The target is the protein component of ribonuclease P from Peptococcus, part of the enzyme that trims precursor tRNAs. Its binding site spans strands, helices and loops, combining aromatic and aliphatic side chains with many lysines and arginines.

Target sequence: MLQKANRLRHPAAFQAVYNHKKSLANRHLVCYLLPRADGGATRFGFSISKKVGKAHTRNQLKRRLSEITRLHLADIRSGYDVIIIVRRPAVALSYAALQKAYLTLLGKGGLYDAPR

The starting design is a 93-residue minibinder: MSLVEIAEKAKSIIKDARGNFTKKDIRAQGRLFLLVEEHHDKVNNGDAFMPLSKEMSDAMSAVAYHNFMIELQMEANGEEDEDEDEDEDEDDQ

Folding the sequences together gives this model.
């Protein structure tokens, strides 16, 4: 799973990302970004409302997103706080489709560069 | 409800609860999330990248922050996610 240094956990940090207004969306996911003032490791928060699915489904989505993030962390820019909001259509995605939707969104946000 | 009203309602619940969300507050997060989803569906249902309007961004972030604060409460209290008991989603408050 994601290391502690890459987890967004503090209310003040969440609120700061929430207030800065840089957001990107597709059908499955919404991404909010904030550059960190201290330039530290990029931190990720995943928001999965109870209305997205049952608890086992929500836990699977969170686990998949965390795993994709961990496996591609070398290709993701440091220095950001990122919040990912999962939309309901994401439930129907396979792992591979979720990965594509997520990394493409990060790429559009300037955080992810696919290997050549 | 308009997107502005959704955002203000989520913020009001967060402020009033002061870290002590009731089951009613948790159900309200779900209802507000579905309302934001309805607005979003009217604008974009494709795979294309889309920047959010200010009103949509404010509503989605407020509702997401509400969910985040609920999750922090559950973790701090040692509460289980409702993955094993769907009946606890109902509340007579």
């Amino acid at each position: 799973m994601l290391q502690k240094a890459n987890r967004l956990r503090h209310p003040a940090a969440f609120q700061a990302v929430y207030n800065h207004k840089k957001s990107l969306a597709n059908r499955h996911l919404v991404c909010y970004l904030l550059p960190r003032a201290d330039g530290g490791a990029t931190r990720f928060g995943f928001s999965i409302s109870k209305k997205v699915g049952k608890a086992h489904t929500r836990n699977q989505l969170k686990r998949r997103l965390s795993e994709i993030t961990r496996l591609h962390l070398a290709d993701i820019r440091s220095g950001y706080d990122v919040i990912i909001i999962v939309r309901r259509p994401a439930v129907a995605l396979s792992y591979a489709a979720l990965q594509k939707a997520y990394l493409t969104l990060l790429g559009k946000g300037g955080l992810y560069d696919a290997p050549r | 409800m308009s997107l502005v009203e959704i955002a203000e309602k989520a913020k009001s619940i967060i402020k009033d609860a002061r870290g002590n969300f009731t089951k009613k507050d948790i159900r309200a997060q779900g209802r507000l999330f579905l309302l934001v989803e309805e607005h979003h569906d009217k604008v974009n249902n494709g795979d294309a990248f889309m920047p959010l309007s200010k009103e949509m961004s404010d509503a989605m972030s407020a509702v997401a922050y509400h969910n985040f604060m609920i999750e922090l409460q559950m973790e701090a209290n040692g509460e289980e996610d409702e993955d094993e008991d769907e009946d606890e989603d109902e509340d007579d408050q």

Every structure and every verdict on binding here is predicted, not measured. Each variant modifies the incumbent, the best design so far. Substituted residues belong to the binder, and the partners they touch belong to the target.

The first variant is Phe33Arg/Gly46Leu. Phe33, in helix 2, rests against Ser49, Lys51, Val52 and Arg88, while loop residue Gly46 pairs backbones with Arg27. It ranks far worse, with no reliable placement on the target. Charge repulsion at position 33 or lost loop flexibility could be responsible.

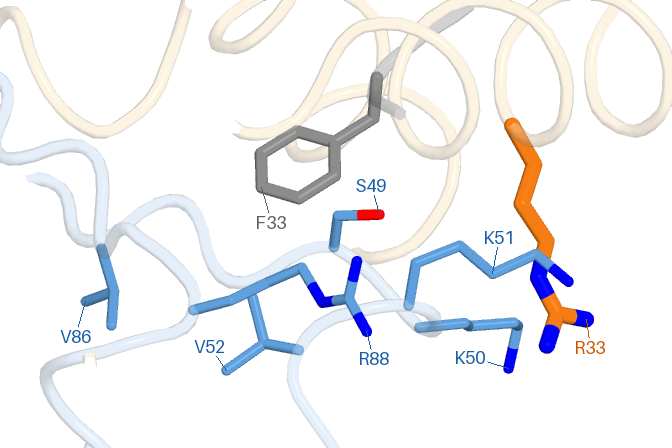
Phe33Arg overlaid on the earlier pose, with the old side chain gray, the new one orange and target residues, including Lys51 and Arg88, blue. In every panel, a dashed line is a polar contact in that particular model; only those that persist from model to model count as bonds in the text.

Lys11Val/Phe68Ser changes a helix 1 lysine with no lasting contact and a helix 3 ring touching Arg9, His10, Pro11 and Phe14. The ranking hardly moves. Serine keeps only Phe14, but new contacts from binder Ala64 and Glu71 may compensate.

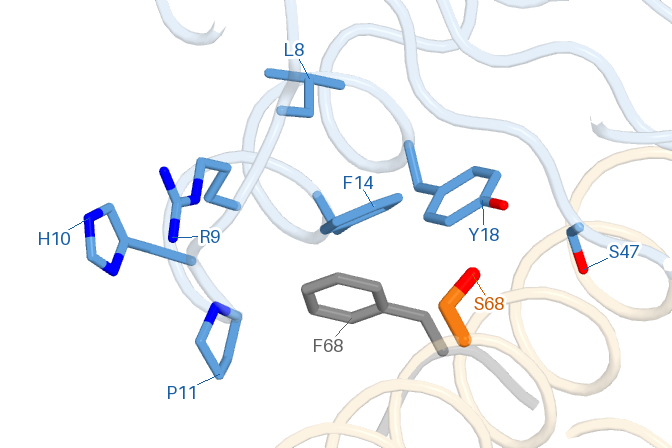
Phe68Ser beside target Arg9, His10, Pro11 and Phe14.

In Met50Phe/Asp83Ser, both positions lie in loops: Met50 pairs backbones with Ala25, and Asp83 touches Ala55. This ranks about level. Phe50 keeps the backbone bond and adds packing against Ala25, while Ser83 lets go of the target, so gain and loss may cancel.

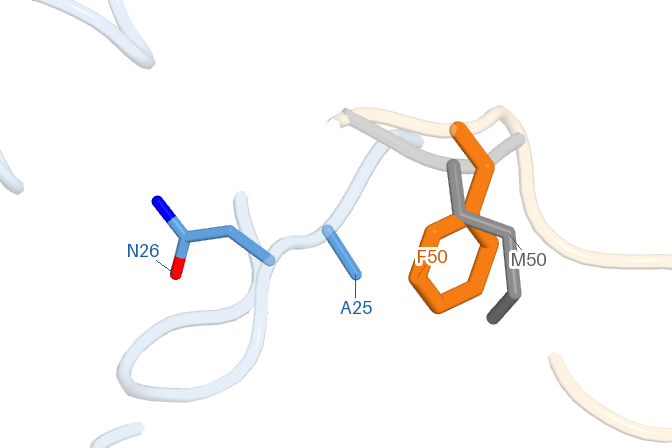
Met50Phe with target Ala25 and Asn26.

Leu72Ile/Asp89Ser alters a helix 3 leucine lying against Pro11 and a tail aspartate without a steady partner. The rank is essentially unchanged. Isoleucine still meets Pro11, as might be expected of a similarly greasy side chain.

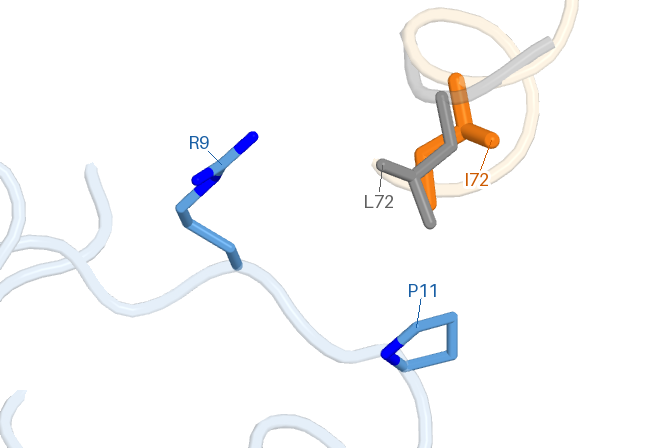
Leu72Ile near target Arg9 and Pro11.

Next comes Asn45Thr/Glu86Lys. Loop residue Asn45 only grazes Arg27, and Glu86 in the tail holds no stable contact. The variant roughly ties with the incumbent. Both replacements stay equally uninvolved, which probably explains why even a charge reversal is tolerated.

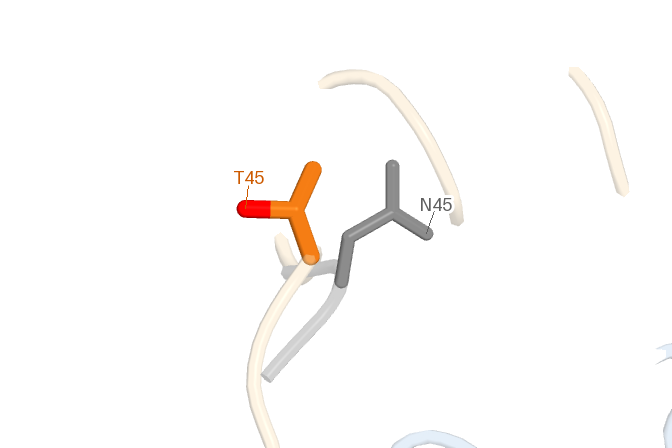
Asn45Thr, with no target residue close enough to draw.

Ser57Tyr/Glu71Ala changes helix 3, where Ser57 hydrogen-bonds to Ser23 and Tyr32, and Glu71 forms a salt bridge with Lys62. It ranks far worse, and its binding position is uncertain. Tyrosine may fit poorly here, or the lost charge pair may matter.

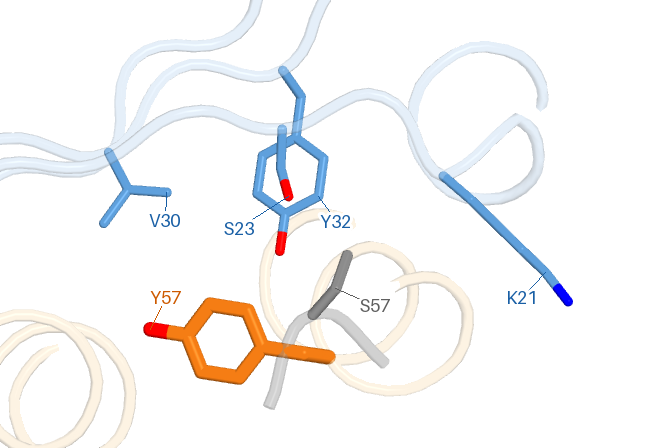
Ser57Tyr overlaid on the earlier pose, near target Lys21, Ser23, Val30 and Tyr32.

Met50Phe/Ser61Gly combines the loop substitution beside target Ala25 with removal of a helix 3 side chain touching Tyr18 and Tyr32. This ranks better and becomes the incumbent. Phe50 packs against Ala25, neighboring binder Phe49 shifts from Leu24 to Asn26, Thr104 and Leu105, and Gly61 retains the backbone hydrogen bond to Tyr32. Since Met50Phe previously featured in a tie, extra room beside the tyrosines is a plausible explanation, though neither substitution is tested alone.

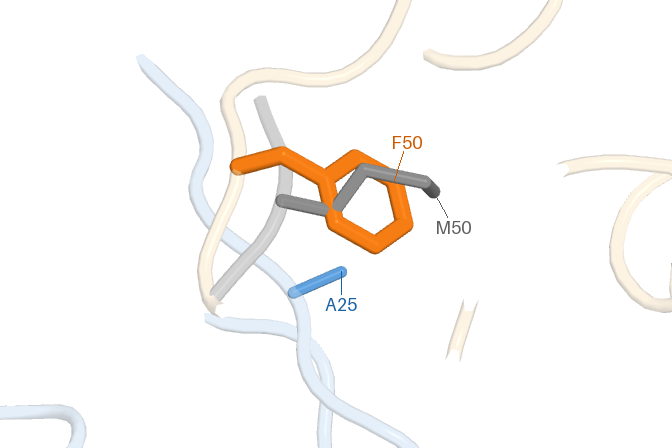
Met50Phe next to target Ala25.

With His40Phe/Phe68Val, helix 2 changes a histidine hydrogen-bonded to Arg87, and helix 3 changes the ring spanning Arg9, His10, Pro11 and Phe14. The result ranks about the same. Phe40 contacts Ala25, Val30 and Arg87, while Val68 reaches only Phe14 and Ser47. Packing seems redistributed more than improved.

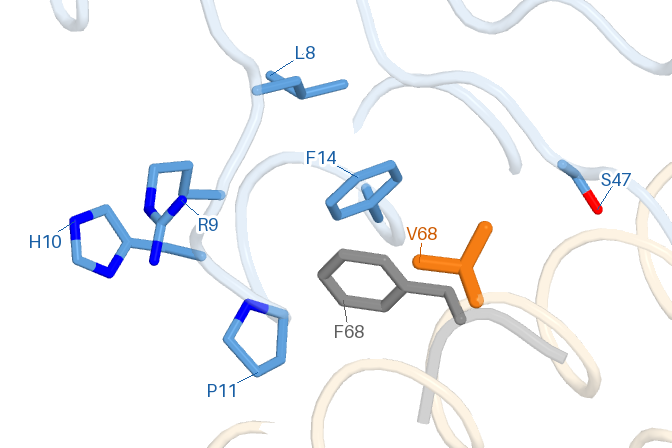
Phe68Val among target Arg9, Pro11, Phe14 and Ser47.

Asp41Gln/Ala62Ile replaces a helix 2 aspartate salt-bridged to Arg87 and a helix 3 alanine just brushing Tyr18. The ranking holds steady. Gln41 scarcely reaches Arg87, but Ile62 settles against Tyr18, perhaps offsetting the lost charge pair.

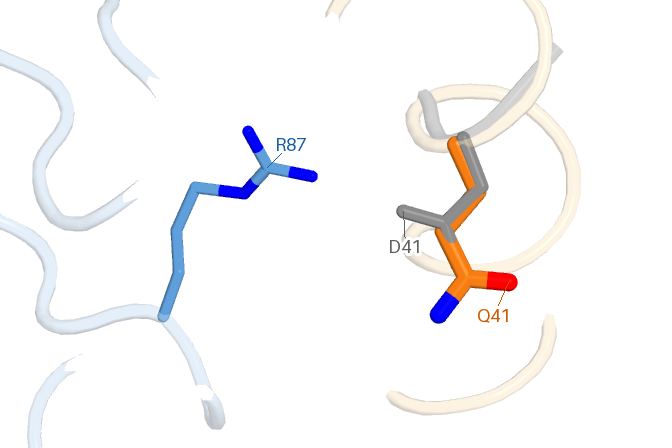
Asp41Gln facing target Arg87.

Phe49Tyr/Glu86Val involves a loop ring touching Asn26, Thr104, Leu105 and Lys108, and a tail glutamate now paired with Lys54. It ranks on a par with the incumbent. Tyr49 keeps only Lys108 and Val86 has no steady partner, suggesting that the lost contacts contribute little.

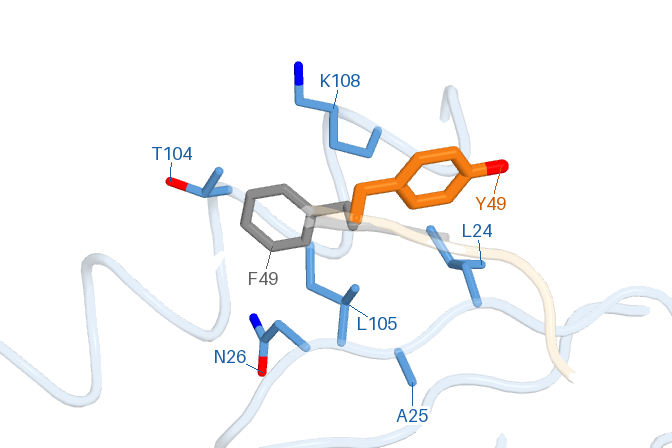
Phe49Tyr with target Asn26, Thr104, Leu105 and Lys108.

Glu37Asp/Asn67Val edits both interface helices. Glu37 forms a salt bridge with Arg87 and bonds to the backbone of Arg88, while Asn67 hydrogen-bonds to Ser47 and the backbone of Ile48. The variant ranks worse. Asp37 pairs with both arginines but misses the backbone, and Val67 lies against Ser49, which loses its bond to binder Gln29. The missing hydrogen bonds are the likely cost.

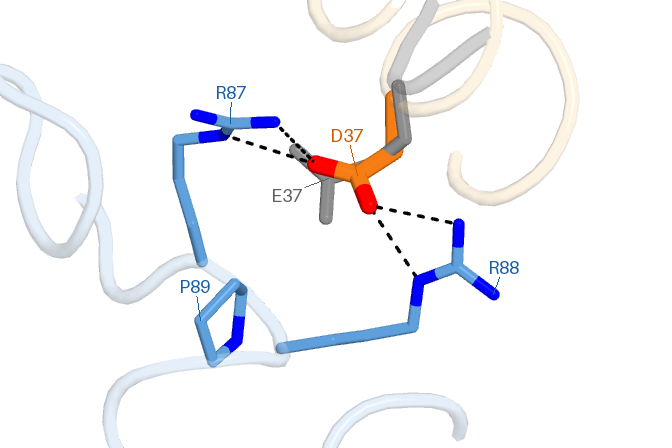
Glu37Asp beside target Arg87, Arg88 and Pro89.

Leu72Arg/Glu82Lys puts positive charges in place of the leucine on Pro11 and a tail glutamate skimming Ala55. Little changes in rank. Arg72 keeps Pro11 and bonds to the backbone of Arg9, while the backbone of Lys82 bonds to Lys50. Repulsion from this basic surface may cancel those gains.

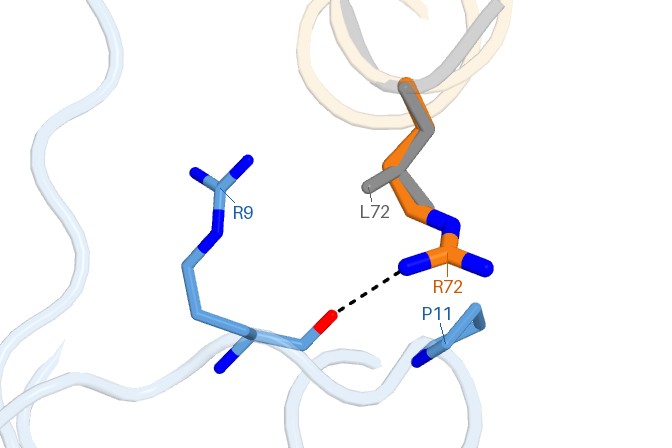
Leu72Arg near target Arg9 and Pro11.

Phe33Glu/Tyr65Phe changes two aromatics: Phe33 against Ser49, Lys51, Val52 and Arg88, and Tyr65, in helix 3, against Pro11, Phe14, Gln15 and Tyr18. It ranks far worse, with no dependable bound arrangement. Both charges tried at position 33 now accompany large drops, suggesting a need for nonpolar packing, although each comes with a second substitution.

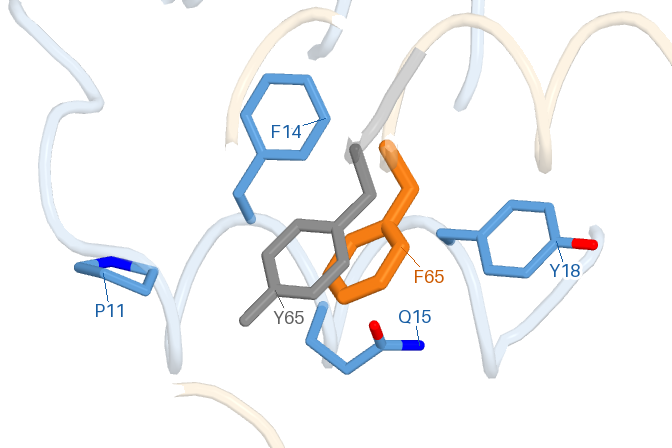
Tyr65Phe among target Pro11, Phe14, Gln15 and Tyr18.

In Pro51Val/Gly61Val, the loop proline lightly touches Ser23 and Leu24, and the glycine's backbone bonds to Tyr32. This ranks worse. Val51 makes no lasting contact, while Val61 meets Tyr18 and Tyr32 without that bond. A branched side chain may crowd the tyrosines, or the loop may miss proline's rigidity.

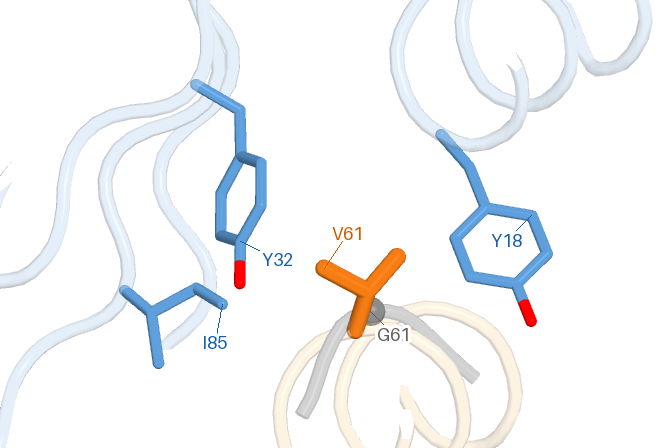
Gly61Val with target Tyr18, Tyr32 and Ile85.

His40Phe/Ser57His revisits the histidine bonded to Arg87 and the serine bonded to Ser23 and, through its backbone, Tyr32. The pair ranks better and takes over as incumbent. Phe40 rests on Ala25 and Arg87. His57 preserves serine's bonds, adds one to the backbone of Tyr18, and nestles against Tyr18, Lys21, Lys22, Ser23 and Tyr32. Binder Leu52 also pairs backbones with Ser23. Histidine's compact polar ring may fill space that tyrosine cannot fit, though Phe40 could share the credit.

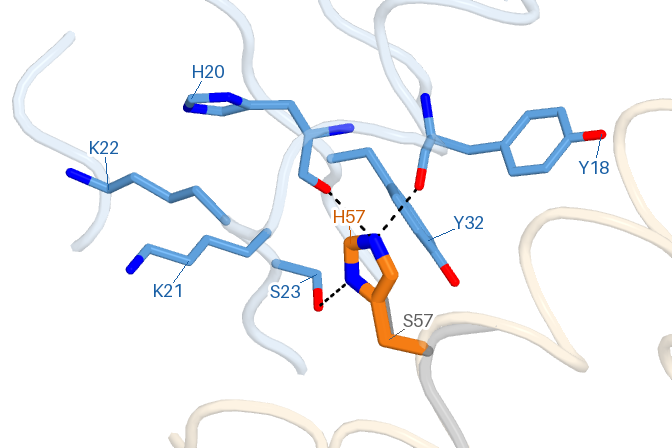
Ser57His among target Tyr18, Lys21, Lys22, Ser23 and Tyr32.

Gln29Arg/Pro51Glu replaces a helix 2 glutamine hydrogen-bonded to Ser49 and the proline grazing Ser23 and Leu24. The ranking is far worse, and no trustworthy pose emerges. Arginine may be unwelcome near the target's lysines, but both variants that remove Pro51 fall, so loop shape is also a suspect.

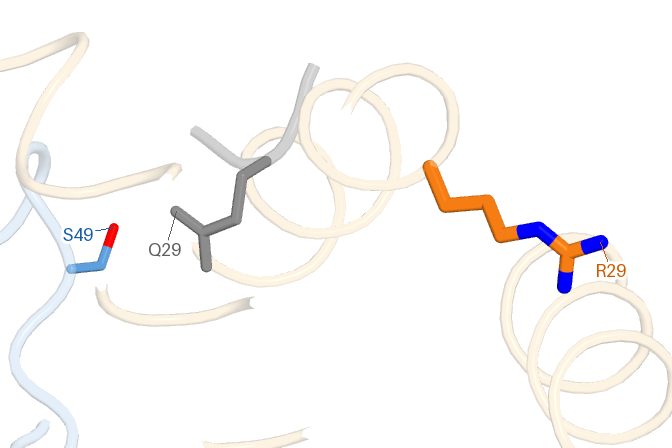
Gln29Arg overlaid on the earlier pose, beside target Ser49.

Leu52Val/Ala64Met changes a loop leucine touching Ser23, Val30 and Tyr32, and a helix 3 alanine touching Phe14 and Ile85. It ranks about even. Val52 contacts Ser23, Leu24 and Ala25 but loses the backbone pairing, while Met64 reaches Ser47, Ile48, Ser49 and Ile85, possibly making up the difference.

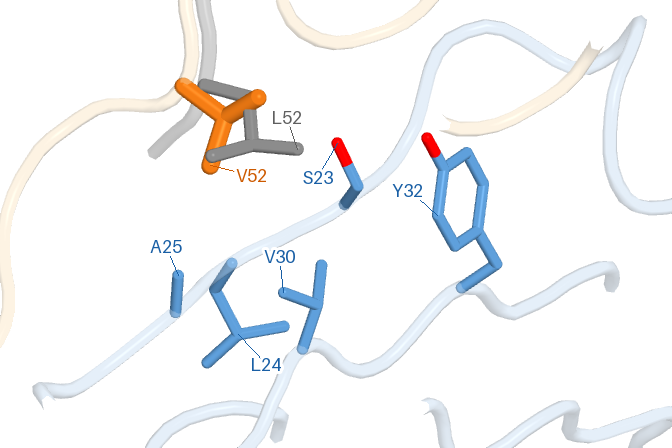
Leu52Val with target Ser23, Leu24, Ala25, Val30 and Tyr32.

The best design overall carries His40Phe/Met50Phe/Ser57His/Ser61Gly. It ranks far better than the start, and its interface is confidently predicted.

Final sequence: MSLVEIAEKAKSIIKDARGNFTKKDIRAQGRLFLLVEEHFDKVNNGDAFFPLSKEMHDAMGAVAYHNFMIELQMEANGEEDEDEDEDEDEDDQ

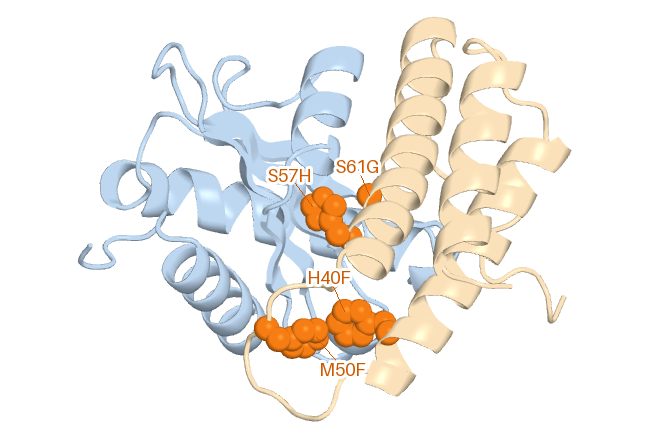
The final complex, with the target pale blue, the binder pale orange and side chains that differ from the start as orange spheres.

The predictions favor a binder that lays two helices and their connecting loop across this site. On helix 2, they favor Phe33 against target Lys51, Val52 and Arg88, Gln29 bonded to Ser49, Glu37 reaching Arg87 and Arg88, and Phe40 packed nearby. In the loop, binder Phe50 and Leu52 pair backbones with a target strand, with proline kept between them. On helix 3, the preferred pattern is histidine at 57, glycine at 61 beside target Tyr32, and a hydrogen-bonding asparagine at 67. Binder positions 68 and 72 and the sampled tail positions appear more forgiving.

Because substitutions come in pairs, the warnings remain inferences. The predictions argue against charge at binder position 33, arginine at 29, replacing Pro51, valine at 61, and the combinations Ser57Tyr/Glu71Ala and Glu37Asp/Asn67Val. Even on this positively charged surface, they favor close fit and preserved hydrogen bonds over simply adding acidic residues.